Substitutions in a minibinder against a Bordetella LprI-like protein

The target is a lysozyme inhibitor LprI-like N-terminal domain-containing protein from an unclassified Bordetella; the sequence used may represent one domain. Its site combines a helical surface with an adjoining strand. The 63-residue starting minibinder pairs its first strand with the target's, while its other strands and its helix contribute side-chain contacts.

Target sequence: MTGMACGATDARAAGCAKPRSAFDQVYCSGNMFSQTNHDLNTAYADLRKHMKPSQQEMLRKGQKAWIRKREEQCSIEKPDGYYVNLDCAVSLTQERLSFIKERERECKRGGCEDSQLGG

Starting design: MDEDGPWLKIQFRPTPSPDYRYATVYVREGDRWVKVGTFRYRDGEIPTIPDEAVKAIAELALR

Computed backbone of the complex, before any changes:
Amino acid sequence: MTGMACGATDARAAGCAKPRSAFDQVYCSGNMFSQTNHDLNTAYADLRKHMKPSQQEMLRKGQKAWIRKREEQCSIEKPDGYYVNLDCAVSLTQERLSFIKERERECKRGGCEDSQLGG
Amino acid sequence: MDEDGPWLKIQFRPTPSPDYRYATVYVREGDRWVKVGTFRYRDGEIPTIPDEAVKAIAELALR
Repeated sequence: MTGMACGATDARAAGCAKPRSAFDQVYCSGNMFSQTNHDLNTAYADLRKHMKPSQQEMLRKGQKAWIRKREEQCSIEKPDGYYVNLDCAVSLTQERLSFIKERERECKRGGCEDSQLGG
Repeated sequence: MDEDGPWLKIQFRPTPSPDYRYATVYVREGDRWVKVGTFRYRDGEIPTIPDEAVKAIAELALR
């Protein structure tokens, strides 16, 4: 078995810090992306629960803009195909997850601030 | 494609439905592209990796 889940703590978690092959790299980064993307979607839905409709709309617009930014920064379109840098996608998604979670903490502490909801 | 982490190549082809395209996903191994599989890709998704492709990549790594 060469499957090393970067988020799972089996005896081979250190292998994801130094993947041996392209497949190991993709497995580790793909697993992390899948988990982080899921967490982002959950955090986004949770954040919306603390917001009035005008704030939800600002957040929605910001999220769509961020998705385009991730596409622009992590992808290249060429004649022979569309190329995606997986670690780039993971990193940007982790940053966005942190942003969304901080917005939720702010909303819970005393109300949502509009300053960064639109991205 | 410089020093950063693994690159995927995705080739899109039409389906009979205007709502979906086929996405064939390749991974870079050495100096060649190795096909992972072909998946449906719903228009409107960001050109990030479809969830099905991520799962297929994980399954392939387990072989």

All structures and outcomes below come from computational prediction of the interface rather than from measurement. Each mutant is compared with the parent, the best design up to that point. Substituted positions belong to the binder.

1. The first mutant combines D to E at position 4, P to D at 6, I to V at 10 and E to R at 29. Originally, D4 grazes target N85, P6 packs against target Q25, V26, S29 and L86, I10 pairs with the target strand, and E29 meets target F23. With these substitutions, the binder is predicted to bind worse. D6 hydrogen-bonds to target S29 but loses the V26 and L86 packing and approaches the like-charged D87, a plausible penalty. R29 hardly reaches target F23.

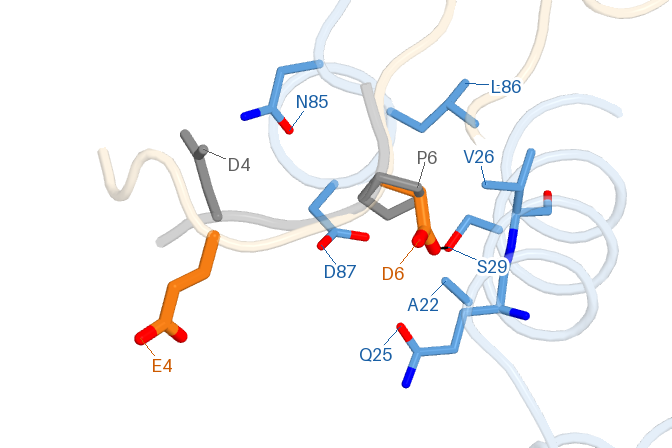
P to D at 6 and D to E at 4 near target Q25, S29, N85, L86 and D87, with old side chains gray, new ones orange and target residues blue. The close-ups each come from a single predicted structure, whose polar contacts are dashed; the text goes by what most predictions agree on, which may be fewer bonds.

2. Next come G to E at position 5, K to L at 9, E to D at 29 and A to I at 58. The old residues respectively graze target N85 and D87 and contact Y83, F23 and Y27. Predicted affinity stays about the same, and the parent is kept. E5 hydrogen-bonds to target N85, L9 adds target G81 and I58 adds target N31. D29 withdraws from target F23, possibly offsetting these gains.

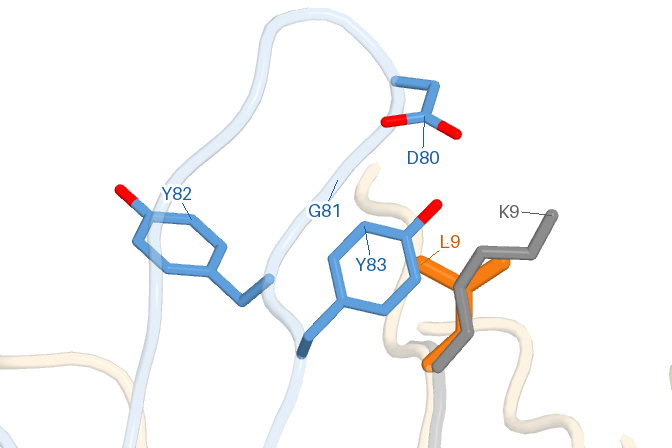
K to L at 9 beside target D80, G81, Y82 and Y83.

3. This mutant carries V to Y at position 27, D to L at 51 and V to A at 54. V27 rests on target F23 and V26, D51 has no stable partner, and V54 brushes target G30, N31 and S34. The modelled binding outlook is positive, and the mutant becomes the parent. In a shifted pose, binder Y27 also reaches target A22, and L51 packs against target F33, R70, V84 and A89. Replacing a carboxylate with a hydrocarbon at this largely nonpolar patch probably helps, although no substitution is isolated.

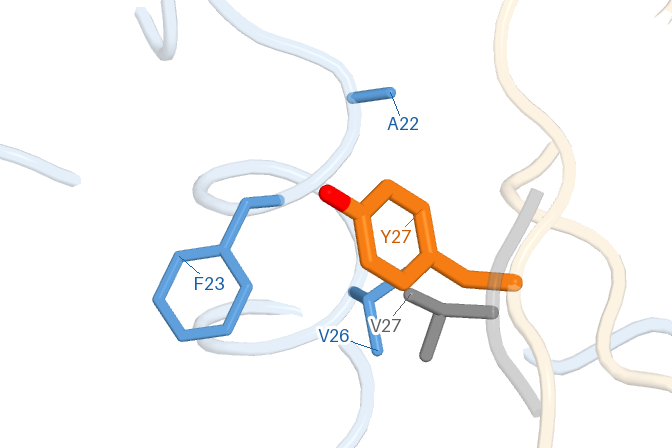
V to Y at 27 beside target A22, F23 and V26.

4. The substitutions are G to Y at position 5, T to Y at 48 and K to Y at 55. G5 skims target N85 and D87, T48 skims target E71, and K55 contacts target S34. With all three, binding is expected to be far worse. Y5 packs against target N85 and D87, Y48 finds no partner, and Y55 keeps the S34 contact. Binder P6 loses its packing and backbone hydrogen bond with target L86, suggesting that the neighbouring ring displaces the loop.

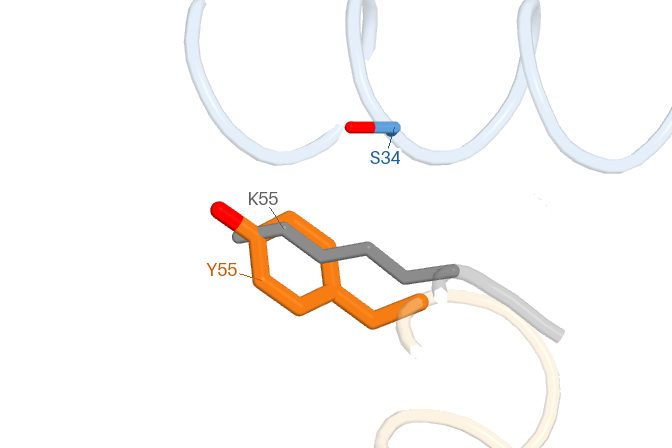
K to Y at 55 beside target S34.

5. Here I to S at position 10 accompanies Q to D at 11, Y to F at 27 and A to V at 54. I10 and Q11 hydrogen-bond to the backbone of target Y82 and D80, binder Y27 covers target A22, F23 and V26, and A54 makes only glancing contacts. Predicted affinity goes down. The pose shifts, with S10 and F27 retaining their partners and V54 meeting target G30 and S34. D11 loses the bond to target D80, perhaps because it is shorter and cannot donate a side-chain hydrogen bond.

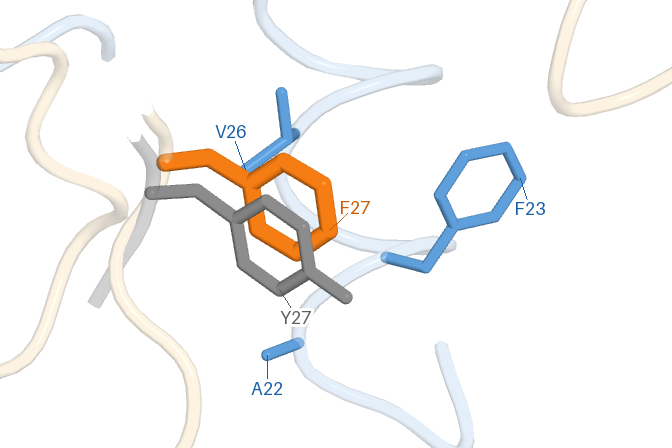
Y to F at 27 beside target A22, F23 and V26.

6. This mutant has F to L at position 12, I to E at 57 and A to V at 61. F12 packs against target Y82, I57 grazes target V26, and A61 meets target F23. The computed outlook for binding is negative. The binder moves: L12 has no partner, E57 hydrogen-bonds to target H38, and V61 meets target N41 and Y44. These contacts apparently fail to replace the original nonpolar packing.

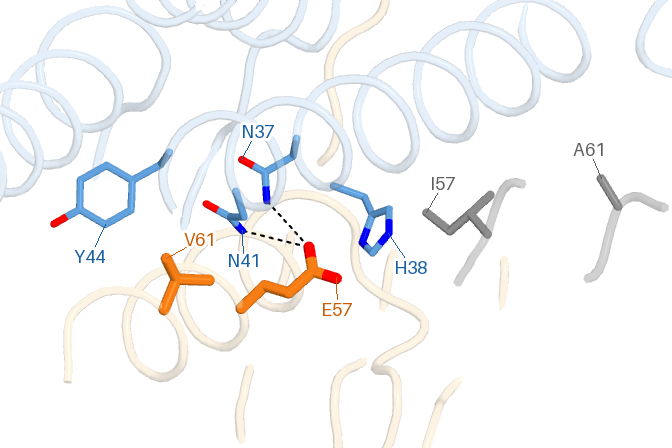
I to E at 57 and A to V at 61 near target N37, H38, N41 and Y44, with the old binder superposed on the new pose.

7. I to G at position 10 is paired with L to I at 51. I10 bonds to the backbone of target Y82, while L51 contacts target F33, R70, V84 and A89. If both are made, the binder is predicted to bind worse. G10 keeps the backbone bond, but I51 retains only target F33, and binder F12 leaves target Y82. Glycine may loosen the strand, and isoleucine's earlier branching may fit the patch less well.

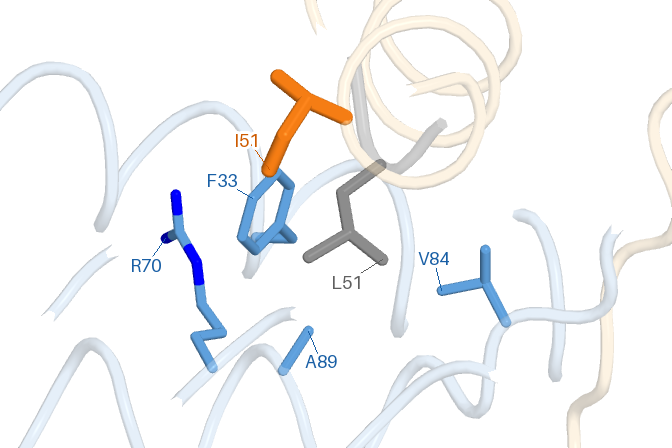
L to I at 51 beside target F33, R70, V84 and A89.

8. The substitutions are T to E at position 48 and A to V at both 54 and 58. The old residues lightly touch the target, at E71, around F33, and at G30 and N31 respectively. Predicted affinity is essentially unchanged, so the parent stands. V58 packs against target G30, N31 and S34, V54 remains marginal, and E48 has no partner. The contacts do not explain why the extra packing brings no gain.

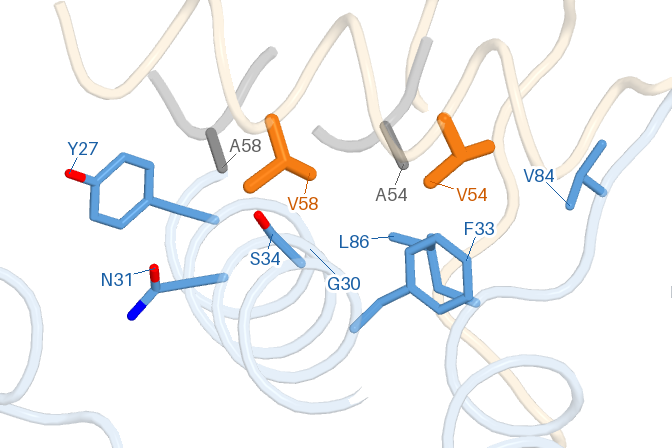
A to V at 58 and 54 near target Y27, G30, N31, F33 and S34.

9. G to N at position 5 joins P to V at 6. G5 skims target N85 and D87; P6 lies against target Q25, V26, S29 and L86. The modelled binding outlook is neutral, and neither is retained. N5 hydrogen-bonds to target N85, while V6 keeps proline's contacts and adds target D87. A compact nonpolar residue seems sufficient at position 6.

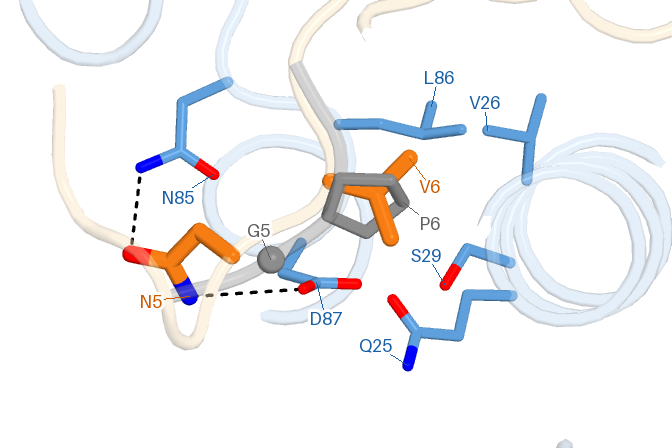
P to V at 6 and G to N at 5 near target V26, S29, N85, L86 and D87.

10. R to A at position 28 and E to Q at 52 replace residues that only brush target A22 and N37. With this pair, the binder is expected to bind about equally well, and the parent is unchanged. A28 still brushes target A22 and Q52 has no partner, suggesting that both positions are peripheral.

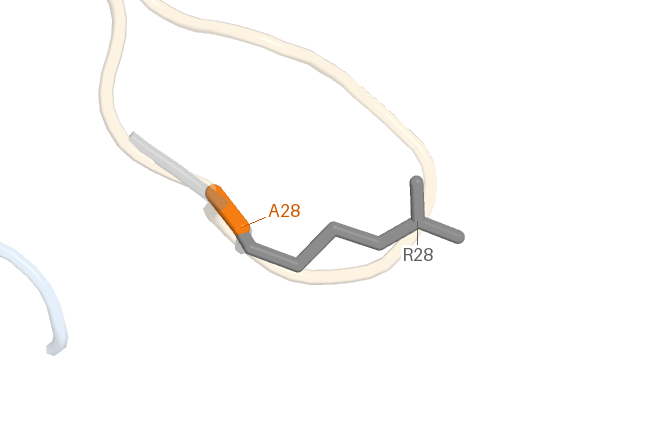
R to A at 28, with no target residue close enough to be drawn.

11. This mutant combines Q to R at position 11, E to L at 29 and A to V at 61. Q11 bonds to the backbone of target D80, E29 rests on target A22, and A61 on target F23. Predicted affinity falls sharply. The pose shifts, R11 merely grazes target D80 and G81, and L29 and V61 lack partners. As in mutant 6, valine at 61 loses target F23, so its bulk may be unsuitable.

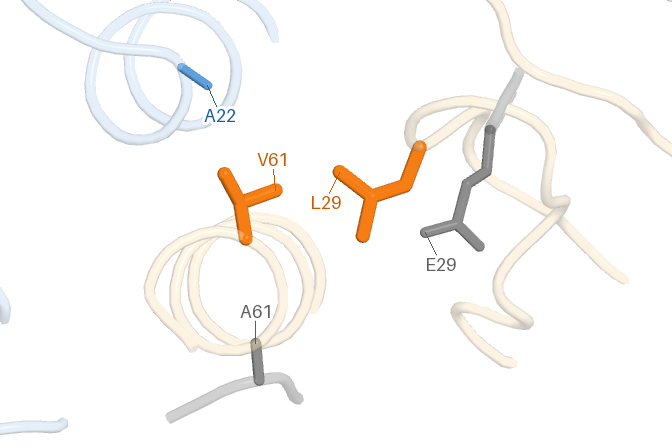
A to V at 61 and E to L at 29 with target A22, the old binder superposed on the new pose.

12. G to E at position 5 and K to L at 9 now appear as a pair. G5 skims target N85 and D87, while K9 contacts target Y83 and forms a salt bridge with target D80. The computed binding outlook is positive, making this the parent. E5 hydrogen-bonds to target N85, and L9 packs against target G81 and Y83. Since N5 made a similar bond in mutant 9 without net benefit, leucine's packing may matter more, evidently with little need for the salt bridge.

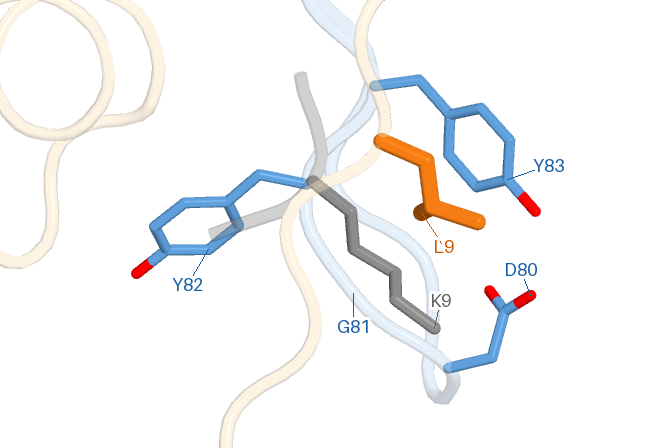
K to L at 9 beside target D80, G81, Y82 and Y83.

13. The substitutions are R to Q at position 28, G to S at 44, E to K at 52 and A to I at 58. R28 and G44 lack stable partners; E52 and A58 graze target E71 and G30. With these four, the binder is predicted to bind better, and all are carried forward. The pose shifts and I58 packs against target Y27, G30 and N31, while the other three make little or no contact. Isoleucine plausibly fills the space beside the small glycine, although mutant 2 contained it without net gain.

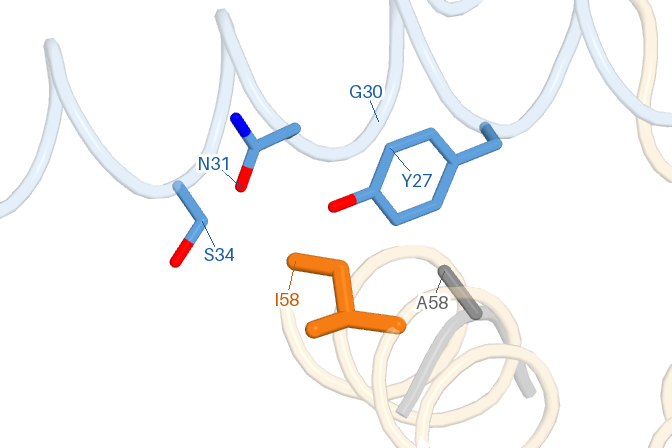
A to I at 58 beside target Y27, G30, N31 and S34.

14. S to D at position 17 accompanies I to V at 57. S17 has no stable partner, whereas I57 packs against target V26 and Y27. Predicted affinity goes down. Neither new residue makes steady contact, and binder P47 and P50 lose packing against target I67, R68 and F33. The smaller valine may seat the helix less securely.

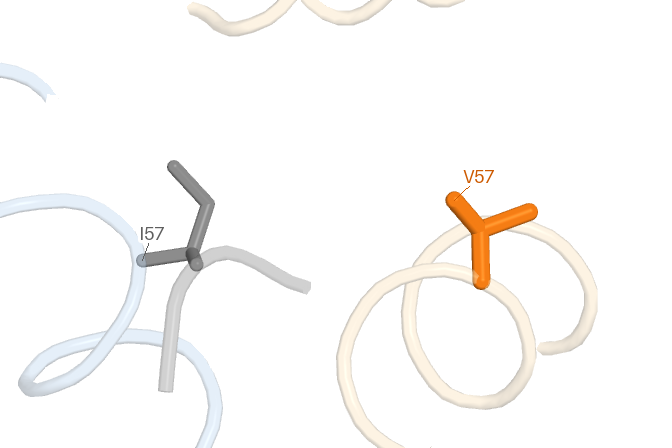
I to V at 57, with the old binder superposed on the new pose and no target residue close enough to be drawn.

15. P to D at position 47 is combined with I to V at 57. P47 rests on target I67 and R68, and I57 on target V26 and Y27. The modelled binding outlook is negative. D47 keeps only target I67. V57 here contacts target F23, V26 and Y27, yet binder P50 and A54 leave target F33. Both V57 mutants thus lose packing elsewhere along the helix, implicating the shared substitution without isolating it.

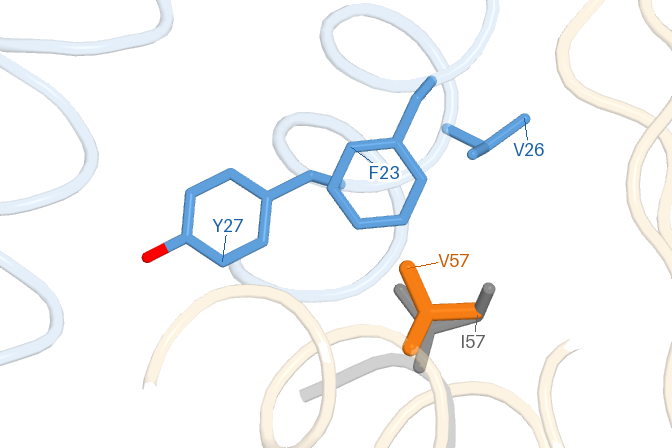
I to V at 57 beside target F23, V26 and Y27.

16. This mutant has W to S at position 7, L to F at 9, Q to F at 11 and A to V at 54. W7 spans target I76, Y83, V84 and N85, L9 covers target G81 and Y83, Q11 bonds to target D80, and A54 meets target G30 and F33. Binding is expected to be far worse. No reliable arrangement of the complex emerges, so new contacts cannot be assigned. Losing the broad tryptophan ring is one plausible cause.

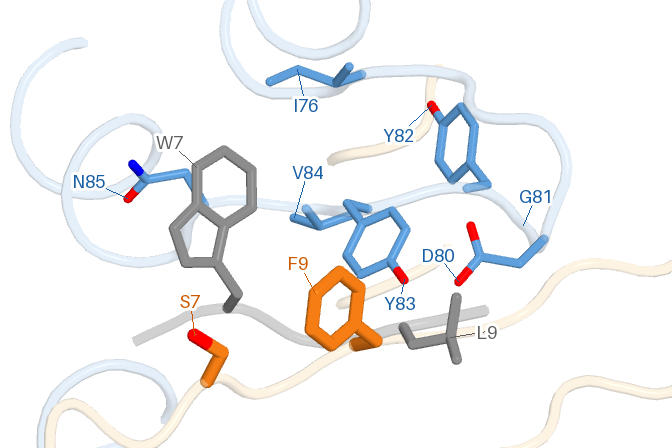
L to F at 9 and W to S at 7, superposed on the earlier pose beside target I76, G81, Y83, V84 and N85.

17. The substitutions are E to D at position 29, P to D at 47 and I to L at 49. E29 contacts target A22, P47 meets target I67 and R68, and I49 grazes target Y82. Predicted affinity declines. In a shifted pose L49 reaches target E71, but D29 has no partner and D47 only brushes target Y82. As in mutant 15, aspartate appears a poor replacement for proline's nonpolar ring.

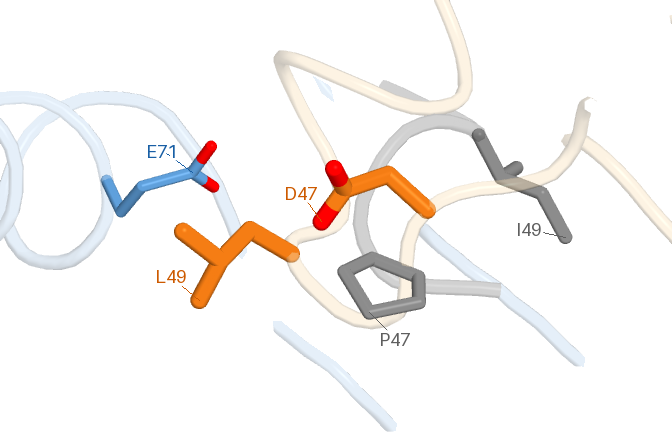
P to D at 47 and I to L at 49 with target E71, the old binder superposed on the new pose.

18. E to K at position 29 joins L to Y at 51, I to F at 58 and A to R at 61. The old residues respectively contact target A22; F33 and N37; Y27, G30 and N31; and F23 and Y27. The computed binding outlook is strongly negative. K29, Y51 and R61 keep those partners, and R61 adds a salt bridge to target D24, but F58 scarcely touches the target. Packing is also lost at target A22, R68 and Y82, suggesting that the enlarged helix face fits poorly.

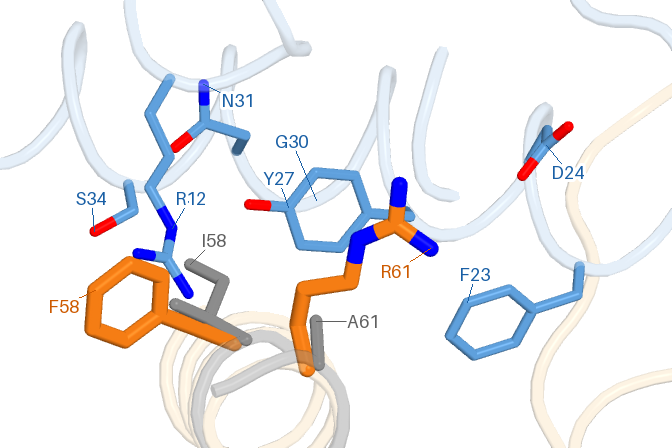
I to F at 58 and A to R at 61 near target F23, D24, Y27, G30 and N31.

The best design is mutant 13, which accumulates the substitutions of mutants 3, 12 and 13. Its modelled interface is confident, and it is predicted to bind far better than the starting design.

Final design: MDEDEPWLLIQFRPTPSPDYRYATVYYQEGDRWVKVGTFRYRDSEIPTIPLKAAKAIIELALR

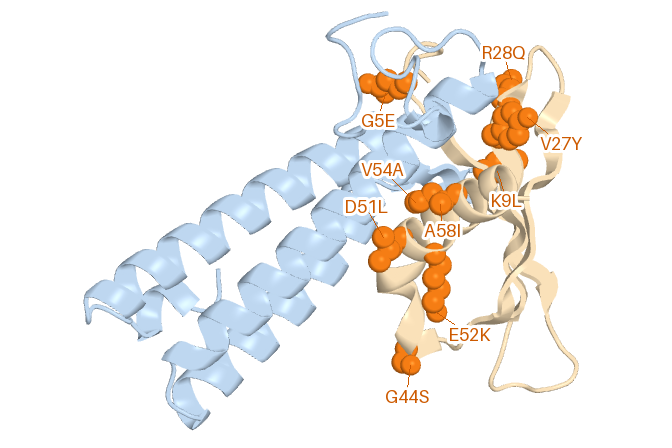
The final complex, with the target pale blue, the binder pale orange and side chains that differ from the start shown as orange spheres.

The predictions favor a binder that pairs its backbone with target Y82, V84 and L86 and surrounds this pairing with nonpolar packing. Along that segment they favor a compact nonpolar residue at position 6, tryptophan at 7 and leucine at 9 over target Y83, and phenylalanine at 12 against target Y82. Glutamate at 5 and glutamine at 11 supply hydrogen bonds to target N85 and D80. Tyrosine at 27 covers target A22, F23 and V26. On the binder's helix, the favored residues are proline at 47 against target I67 and R68, leucine at 51 against target F33, isoleucines at 57 and 58 around target Y27, and alanine at 61 against target F23.

Because substitutions were made in groups, individual preferences remain inferences. The predictions argue against aspartate at 6, 11 or 47, tyrosine at 5, stripping the side chain from 7 or 10, shrinking 57, enlarging 61 and crowding the helix face with aromatic rings. New polar contacts do not appear to compensate for lost packing.